Client: The target is a metal-binding protein from Enterobacteriaceae, and this sequence may be only one domain of it. The binder is an 80-residue minibinder. These are the two starting sequences.

Target: MKTGPLNESELEWLDDILTKYNTDHAILDVAELDGLLTAVLSSPQEIEPEQWLVAVWGGADYVPRWASEKEMTRFMNLAFSTYGRYRRASERIPGAV

Starting design: DNISIHQLAKNIYLVRVEGFSGLFDAKNKKGIAFFPSRSKKRKKSIEEFIKIIAEKLGVDVESLKKVYEKHKEKLEFLKQ

The two are predicted to dock like this:
């Protein structure tokens, strides 16, 4: 499991993936992904990872046909690492509840 | 007509309009968070976006403005 914030290379890779599989329904870039994850963690109802992961692409019908399992796994690892880090940081903000 | 809506939980919807995204609580008719894309595709001001969403979802404009400012501060905190 990755620790700490994503580095510049990892962020660039995520941007490349979002561009590679971009559609009119998908999130455009890392900034929008960052906003989505922060918003999800602000929700009064818990949102399951499978729901916000699908939302990255704009719905189940638009989830990429990944070029390789390694590519999919890398995306998942980076997205979950970011989500988990934000979740832990969010739990440290008493007024966030 | 360029509005997409995705259900993320029973009463929670992700709405996208021209490069802006917002998370909304349909039960309480309230905005939860807004986040713009960094893309140049974003043509509307944040105020225009808020007015459109307030009208379509029946949510108070001032409530949405507060959500946007609160979310912006949280994003800056999390990036440290």
């Amino acid at each position: 499991m990755k620790t700490g914030p994503l580095n510049e290379s990892e962020l660039e890779w995520l941007d490349d993936i979002l561009t590679k599989y971009n559609t009119d329904h998908a999130i455009l870039d890392v900034a929008e992904l960052d906003g989505l994850l922060t918003a999800v963690l602000s929700s009064p109802q818990e949102i399951e990872p499978e729901q916000w992961l699908v939302a990255v692409w704009g719905g189940a019908d638009y989830v990429p046909r990944w070029a390789s399992e390694k590519e999919m796994t890398r995306f998942m690892n980076l997205a979950f690492s970011t989500y988990g880090r934000y979740r832990r940081a969010s739990e440290r903000i008493p007024g966030a509840v | 007509d360029n509005i997409s809506i995705h259900q993320l939980a029973k009463n929670i919807y992700l709405v996208r309009v021209e490069g802006f995204s917002g998370l909304f609580d349909a039960k309480n008719k309230k905005g939860i968070a807004f986040f713009p894309s960094r893309s140049k595709k974003r043509k509307k001001s944040i105020e225009e976006f808020i007015k459109i969403i307030a009208e379509k979802l029946g949510v108070d404009v001032e409530s949405l403005k507060k959500v946007y400012e609160k979310h912006k501060e949280k994003l800056e905190f999390l990036k440290q």

How does the starting design sit on the target?

Consultant: It lays a four-stranded sheet and its second helix against the target. On the strands, the binder's L8 rests on the target's I47, I12 on P44 and Q45, L14 on L36, and L23 and A33 on A39. I32 covers S42, S43 and P44, while F35 spans E32, G35, L36 and A39. R16 forms a salt bridge with E32 and hydrogen bonds to the backbone of H25 and A26, and H6 hydrogen bonds to the backbone of G58. From helix 2, H71, K74, L75 and L78 meet the target helix around D34, T38 and Y86, and F77 reaches I93. All of this, the poses and the binding outcomes alike, is computed by structure prediction; none of it has been measured.

Client: Start on helix 2, then. What does H71Q do to the starting design?

Consultant: Predicted binding is unchanged, so the starting design remains the working design. H71 lies against the target's T38 and A39, and Q71 keeps only light contact with both. Elsewhere, the binder's H6 gives up its hydrogen bond to the G58 backbone and leans on A55 instead. Glutamine is also polar and not much different in size, which may be why so little changes overall.

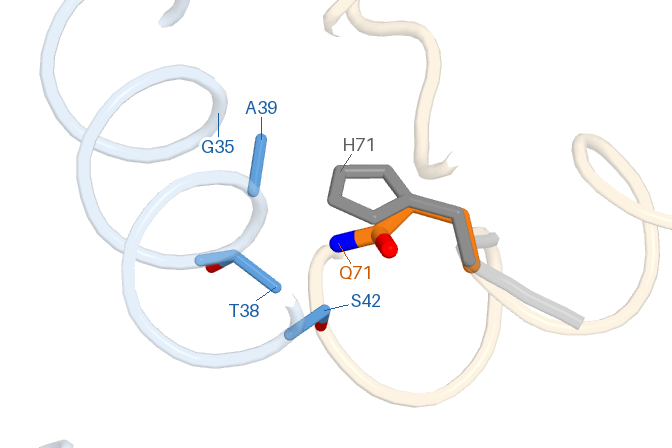
Close-up of H71Q, with the old side chain in gray, the new one in orange and the target's G35, T38, A39 and S42 in blue. The close-ups each come from a single predicted structure, whose polar contacts are dashed; the text counts only contacts that most of the models share.

Client: Now strand 2. What if the arginine there becomes methionine, R16M?

Consultant: This variant is also computed to be neutral, and the working design stays as it is. R16 has the salt bridge with the target's E32 and the hydrogen bonds to the backbone of H25 and A26. M16 has neither, only slight contact with H25, I27 and A55, and the binder's F35 loses its hold on E32. Since methionine carries no charge, the unchanged result suggests that those polar contacts count for less here than they appear to.

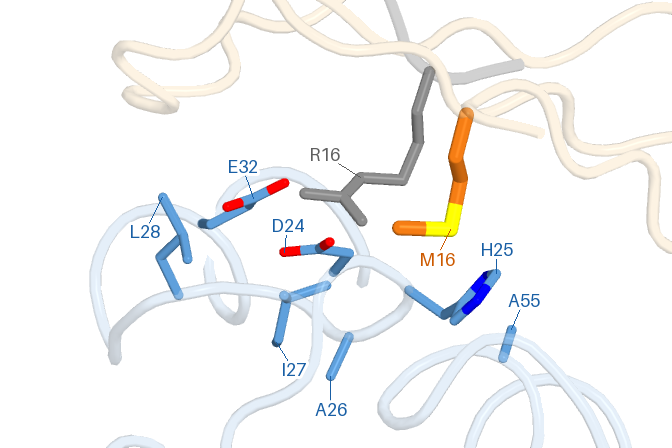
Close-up of R16M, showing the target's H25, A26, I27 and E32 among the nearby residues.

Client: On the same strand, what does I12F do?

Consultant: I12F is predicted to bind worse, and it is not carried forward. I12 sits on the target's P44 and Q45. For F12 the prediction does not settle on a placement that can be trusted, so the contacts cannot say why. A bulkier, aromatic ring may simply be harder to fit at this spot.

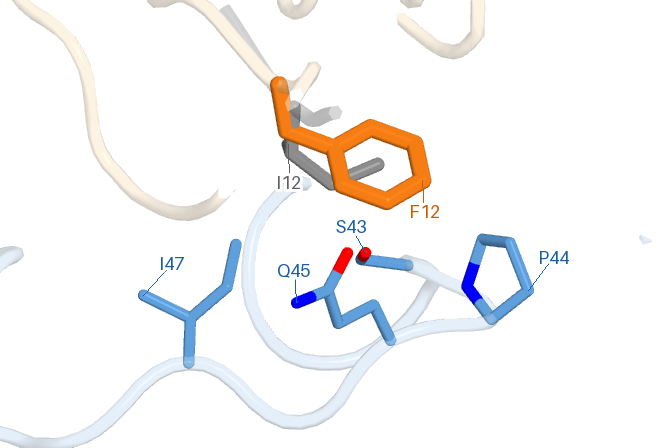
Close-up of I12F, with the target's S43, P44, Q45 and I47.

Client: And a larger aromatic on strand 4, F35W?

Consultant: Predicted binding is unchanged, and F35 stays in the working design. The phenylalanine touches the target's E32, G35, L36 and A39, and the tryptophan touches the same four. Both are large, flat and greasy, so the surface probably accepts either one.

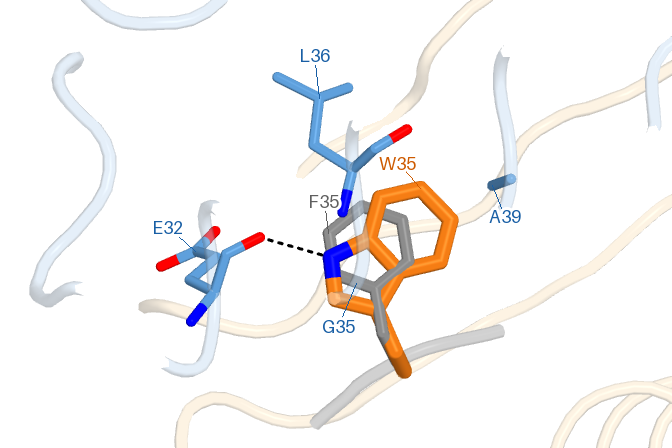
Close-up of F35W against the target's E32, G35, L36 and A39.

Client: Back to helix 2, near its end. What about F77Y?

Consultant: This one is computed to be favorable, and the change is kept: the working design now has Y77. The contacts do not explain the gain. F77 rests on the target's I93, whereas Y77 is modelled in only light contact with R92. The change adds a polar hydroxyl to an aromatic ring, but nothing in the pose shows what that hydroxyl contributes.

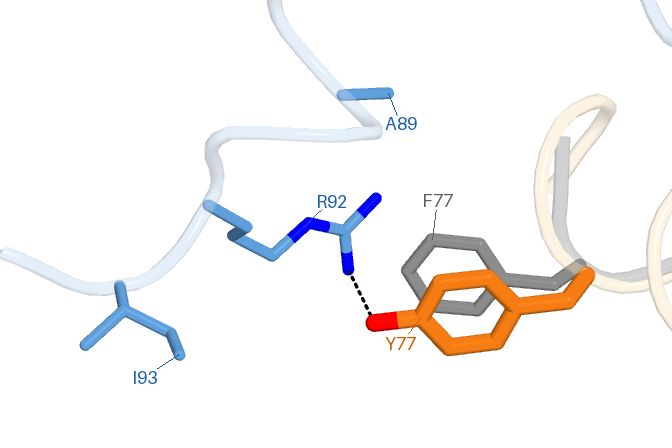
Close-up of F77Y, with the target's A89, R92 and I93.

Client: With Y77 in place, what does P36A do at the end of strand 4?

Consultant: The variant is predicted to bind better, so the working design becomes F77Y/P36A. Here too the contacts offer no reason. Both P36 and A36 only graze the target's A31 and E32. Meanwhile H71 and K74 of the binder both come away from T38, and K74 drops its hydrogen bond to S42, losses that would point the other way. The benefit may lie within the binder itself, but that is a guess.

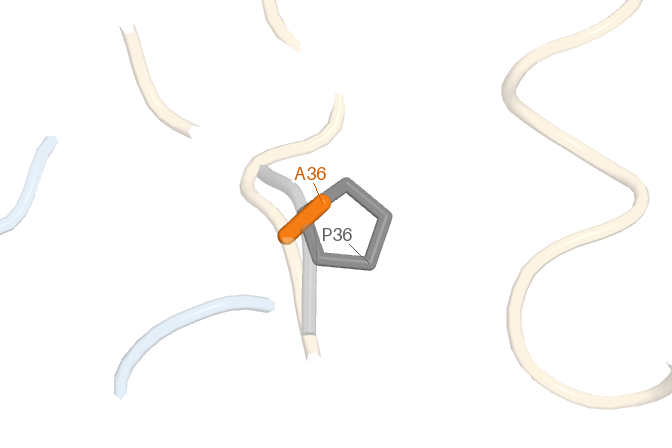
Close-up of P36A, where no target residue is close enough to be drawn.

Client: Position 71 again, this time with threonine. How does H71T fare on that design?

Consultant: Predicted binding is improved, and the working design is now F77Y/P36A/H71T. In the previous version H71 had no lasting contact with the target, and T71 makes only a slight one with T38. More changes around it: K74 returns to T38, H6 regains its hydrogen bond to the G58 backbone, and S39 settles on L28, while R16 loses its hydrogen bond to the H25 backbone. Threonine is smaller than histidine, so it may leave K74 more room, an advantage the longer glutamine would not offer.

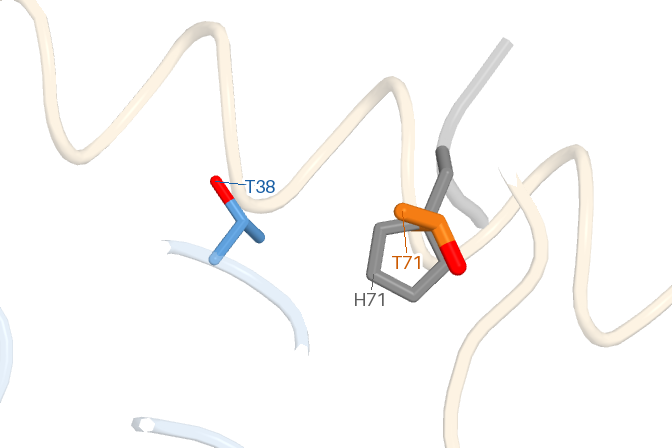
Close-up of H71T near the target's T38, with the old binder laid onto the new pose.

Client: Further along helix 2, what does L78F do?

Consultant: It is computed to be unfavorable, and L78 stays. In the working design L78 nestles among the target's T38, Y86, A89 and S90. F78 leaves all four and lies against D34 instead. The neighbouring K79 loses its salt bridge with D34 and its contact with Y86, and K74 loses its hydrogen bond to the L41 backbone. The likely reason is size: the ring seems too large for the place leucine occupies.

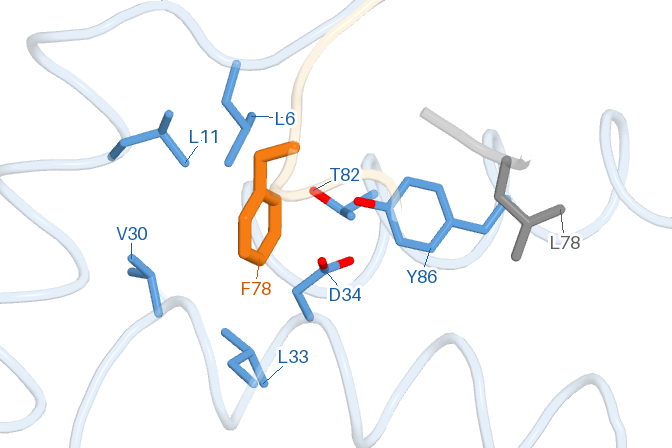
Close-up of L78F, with the target's D34 and Y86 among the residues drawn and the old binder laid onto the new pose.

Client: One turn earlier on that helix, how about L75Y?

Consultant: L75Y is predicted to bind much worse and is not adopted. L75 covers the target's D34 and T38, while Y75 shifts to G35. K74 loses its hydrogen bonds to S42 and to the L41 backbone, and H6 loses the one to the G58 backbone. Tyrosine is bulkier and more polar than leucine, and probably pushes the helix out of its place.

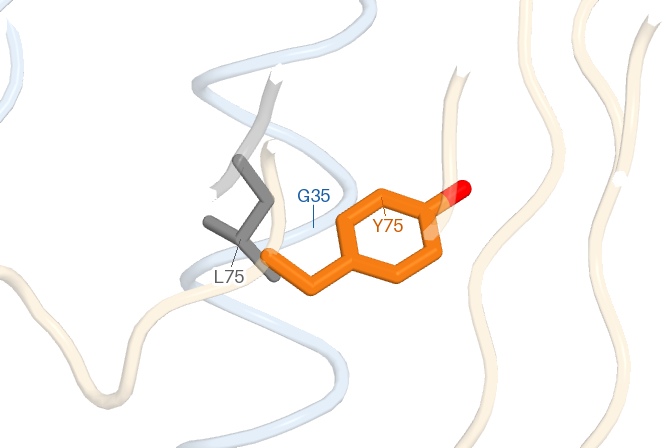
Close-up of L75Y beside the target's G35, with the old binder laid onto the new pose.

Client: Strand 1 has not come up yet. What happens with L8D?

Consultant: Predicted binding is much reduced, so L8 is retained. Both L8 and D8 sit on the target's I47, so the position of the contact hardly differs, but its character does. A charged aspartate against a greasy isoleucine is a poor match, which is the probable cause. Around it, H6 trades its hydrogen bond to the G58 backbone for contact with A55 and G59, and R16 picks up a hydrogen bond to the D24 backbone.

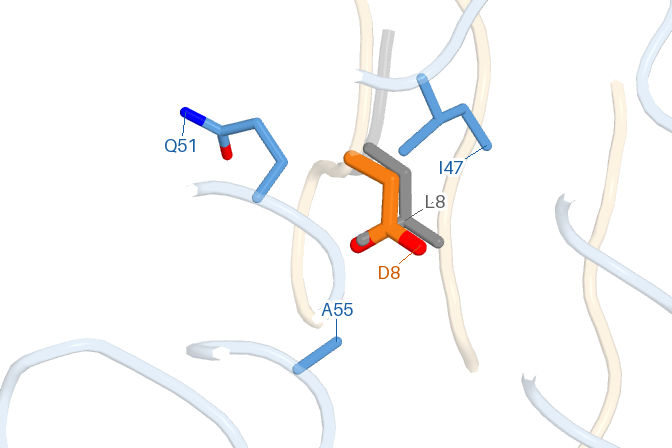
Close-up of L8D, with the target's I47, Q51 and A55.

Client: In the loop after strand 4, what does reversing a charge do, as in R38E?

Consultant: Predicted binding is unchanged, and the working design keeps R38. Arginine and glutamate make the same contacts: the binder's backbone at position 38 hydrogen bonds to the target's D29, and the residue rests on A31. Because that hydrogen bond comes from the backbone, the side chain's charge probably matters little here.

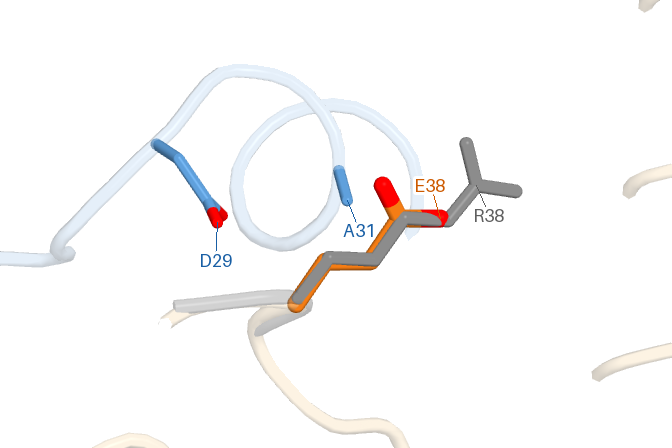
Close-up of R38E, with the target's D29 and A31.

Client: Position 77 now holds tyrosine. What if it becomes leucine, Y77L?

Consultant: The outcome is computed to be level with the working design, which keeps Y77. In the present pose Y77 touches the target's A89 and I93; L77 keeps I93 but gives up A89, and L75 loses T38. Leucine is greasy too, so it can plausibly hold on to I93. The result also suggests that the tyrosine's hydroxyl is not essential.

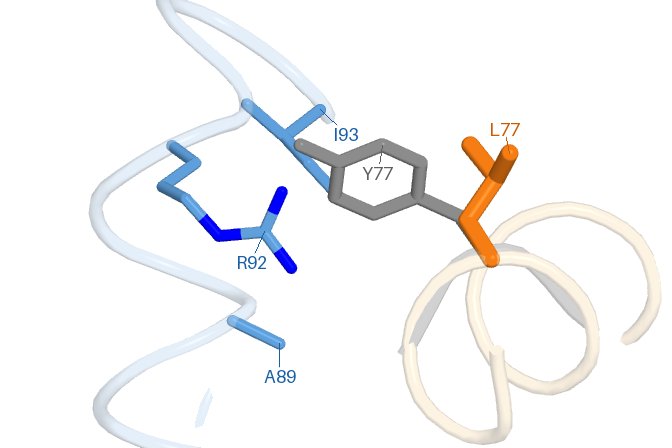
Close-up of Y77L, with the target's A89, R92 and I93.

Client: Back in the loop, how does S37L do?

Consultant: It is predicted to bind much worse, and S37 stays. S37 hydrogen bonds to the target's D29 and lies against L28 and E32. L37 meets I27 and E32 but has no such hydrogen bond, since a leucine side chain cannot form one. The disturbance spreads: R16 loses its salt bridge with E32, S21 its hydrogen bond to E32, and L14 its contact with L36. New hydrogen bonds from R16 to the H25 backbone and from K74 to S90 do not appear to make up for this.

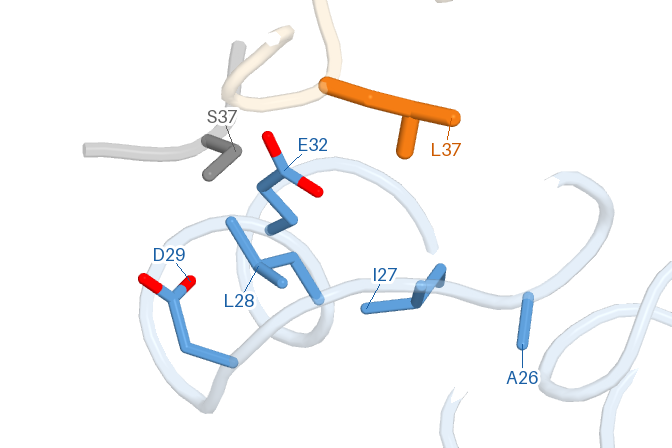
Close-up of S37L, with the target's I27, L28, D29 and E32 among the residues drawn.

Client: Position 16 again, with the side chain removed altogether: R16G?

Consultant: This variant is computed to be unfavorable, and R16 remains. The arginine has its salt bridge with the target's E32 and a hydrogen bond to the A26 backbone, while G16 makes no lasting contact at all. Methionine lost the polar contacts too, yet came out even on the starting design. The position may therefore need a side chain of some length more than it needs a charge.

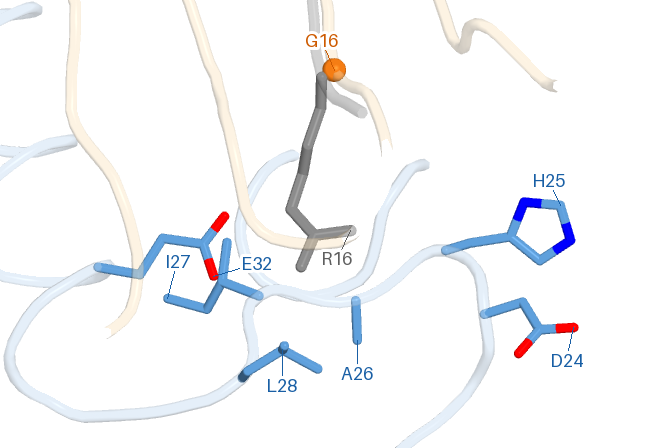
Close-up of R16G, with the target's A26 and E32 among the residues drawn.

Client: What about the binder's last residue, Q80R?

Consultant: Predicted binding is much reduced, and Q80 is kept. Q80 has no lasting contact with the target, whereas R80 lies against Y86. That added contact comes with losses at K74, which lets go of T38 and of its hydrogen bonds to S42 and the L41 backbone. Those losses fit the result, though the contacts do not show why a change at position 80 brings them about.

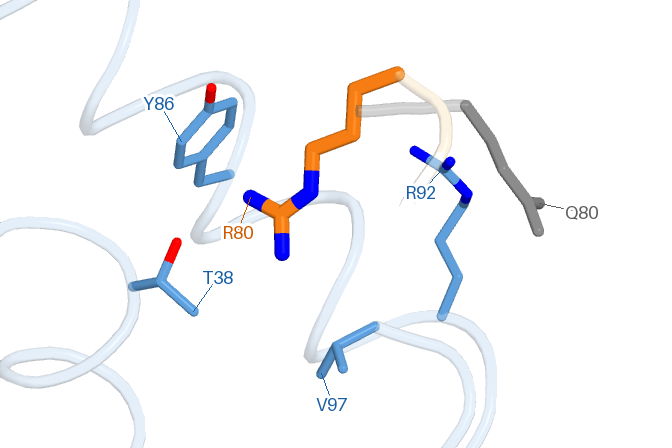
Close-up of Q80R, with the target's T38, Y86, R92 and V97.

Client: One more look at position 75, with a smaller residue: L75T?

Consultant: L75T is predicted to bind much worse, so L75 stays. T75 leaves the target's D34 and T38 for G35, as tyrosine did. K74 again loses its hydrogen bonds to S42 and the L41 backbone, and Y77 comes off I93. Threonine is smaller and more polar than leucine, so it probably fills the site poorly.

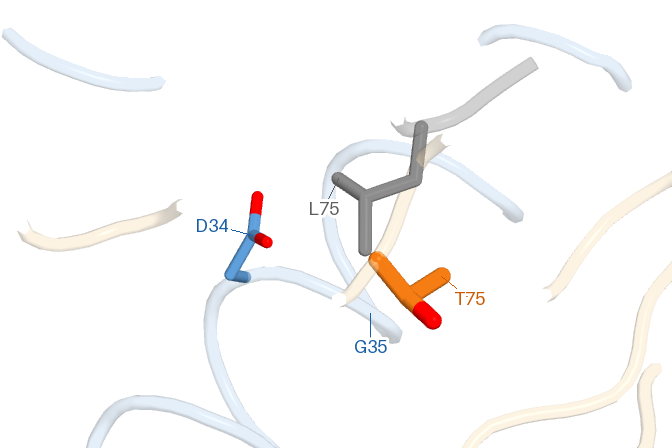
Close-up of L75T, with the target's D34 and G35 and the old binder laid onto the new pose.

Client: Which design comes out on top, and how does it compare with the start?

Consultant: The best is the working design with F77Y/P36A/H71T, predicted to bind much better than the starting design. Each of the three changes improved the prediction when it was added.

Final design: DNISIHQLAKNIYLVRVEGFSGLFDAKNKKGIAFFASRSKKRKKSIEEFIKIIAEKLGVDVESLKKVYEKTKEKLEYLKQ

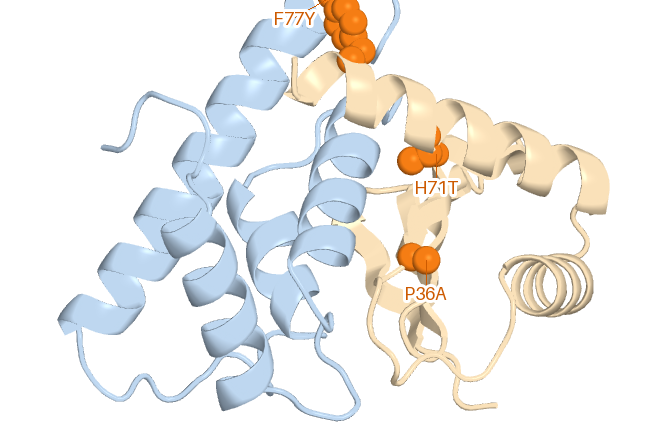
The whole final complex, with the target in pale blue, the binder in pale orange and the changed side chains at 36, 71 and 77 as orange spheres.

Client: So what does this target want from a binder?

Consultant: The predictions favor greasy side chains of the right size over the target's central helix and the loop beside it. Leucine at 75 and 78 looks hard to replace: tyrosine and threonine both fail at 75, and phenylalanine fails at 78. L8 should stay uncharged against I47, and I12 is better not enlarged to phenylalanine. Position 35 wants a large aromatic, with phenylalanine and tryptophan equally acceptable.

Polar contacts matter in places. S37, small and able to hydrogen bond, suits D29 far better than leucine does. K74's contacts with T38, S42 and the L41 backbone vanish in several of the poorer variants, so they seem worth protecting, although K74 itself is never changed. Position 16 wants a side chain with some reach. Whether it must be charged is open, since methionine was tested only on the starting design.

Other positions are more forgiving. Position 38 accepts either charge. At 77, tyrosine is predicted to improve on phenylalanine, and leucine does as well as tyrosine. Threonine at 71 and alanine at 36 are favored, the latter for reasons the contacts do not reveal. The things to avoid are charge against I47, bulk or polarity where the helix leucines sit, and an arginine at position 80.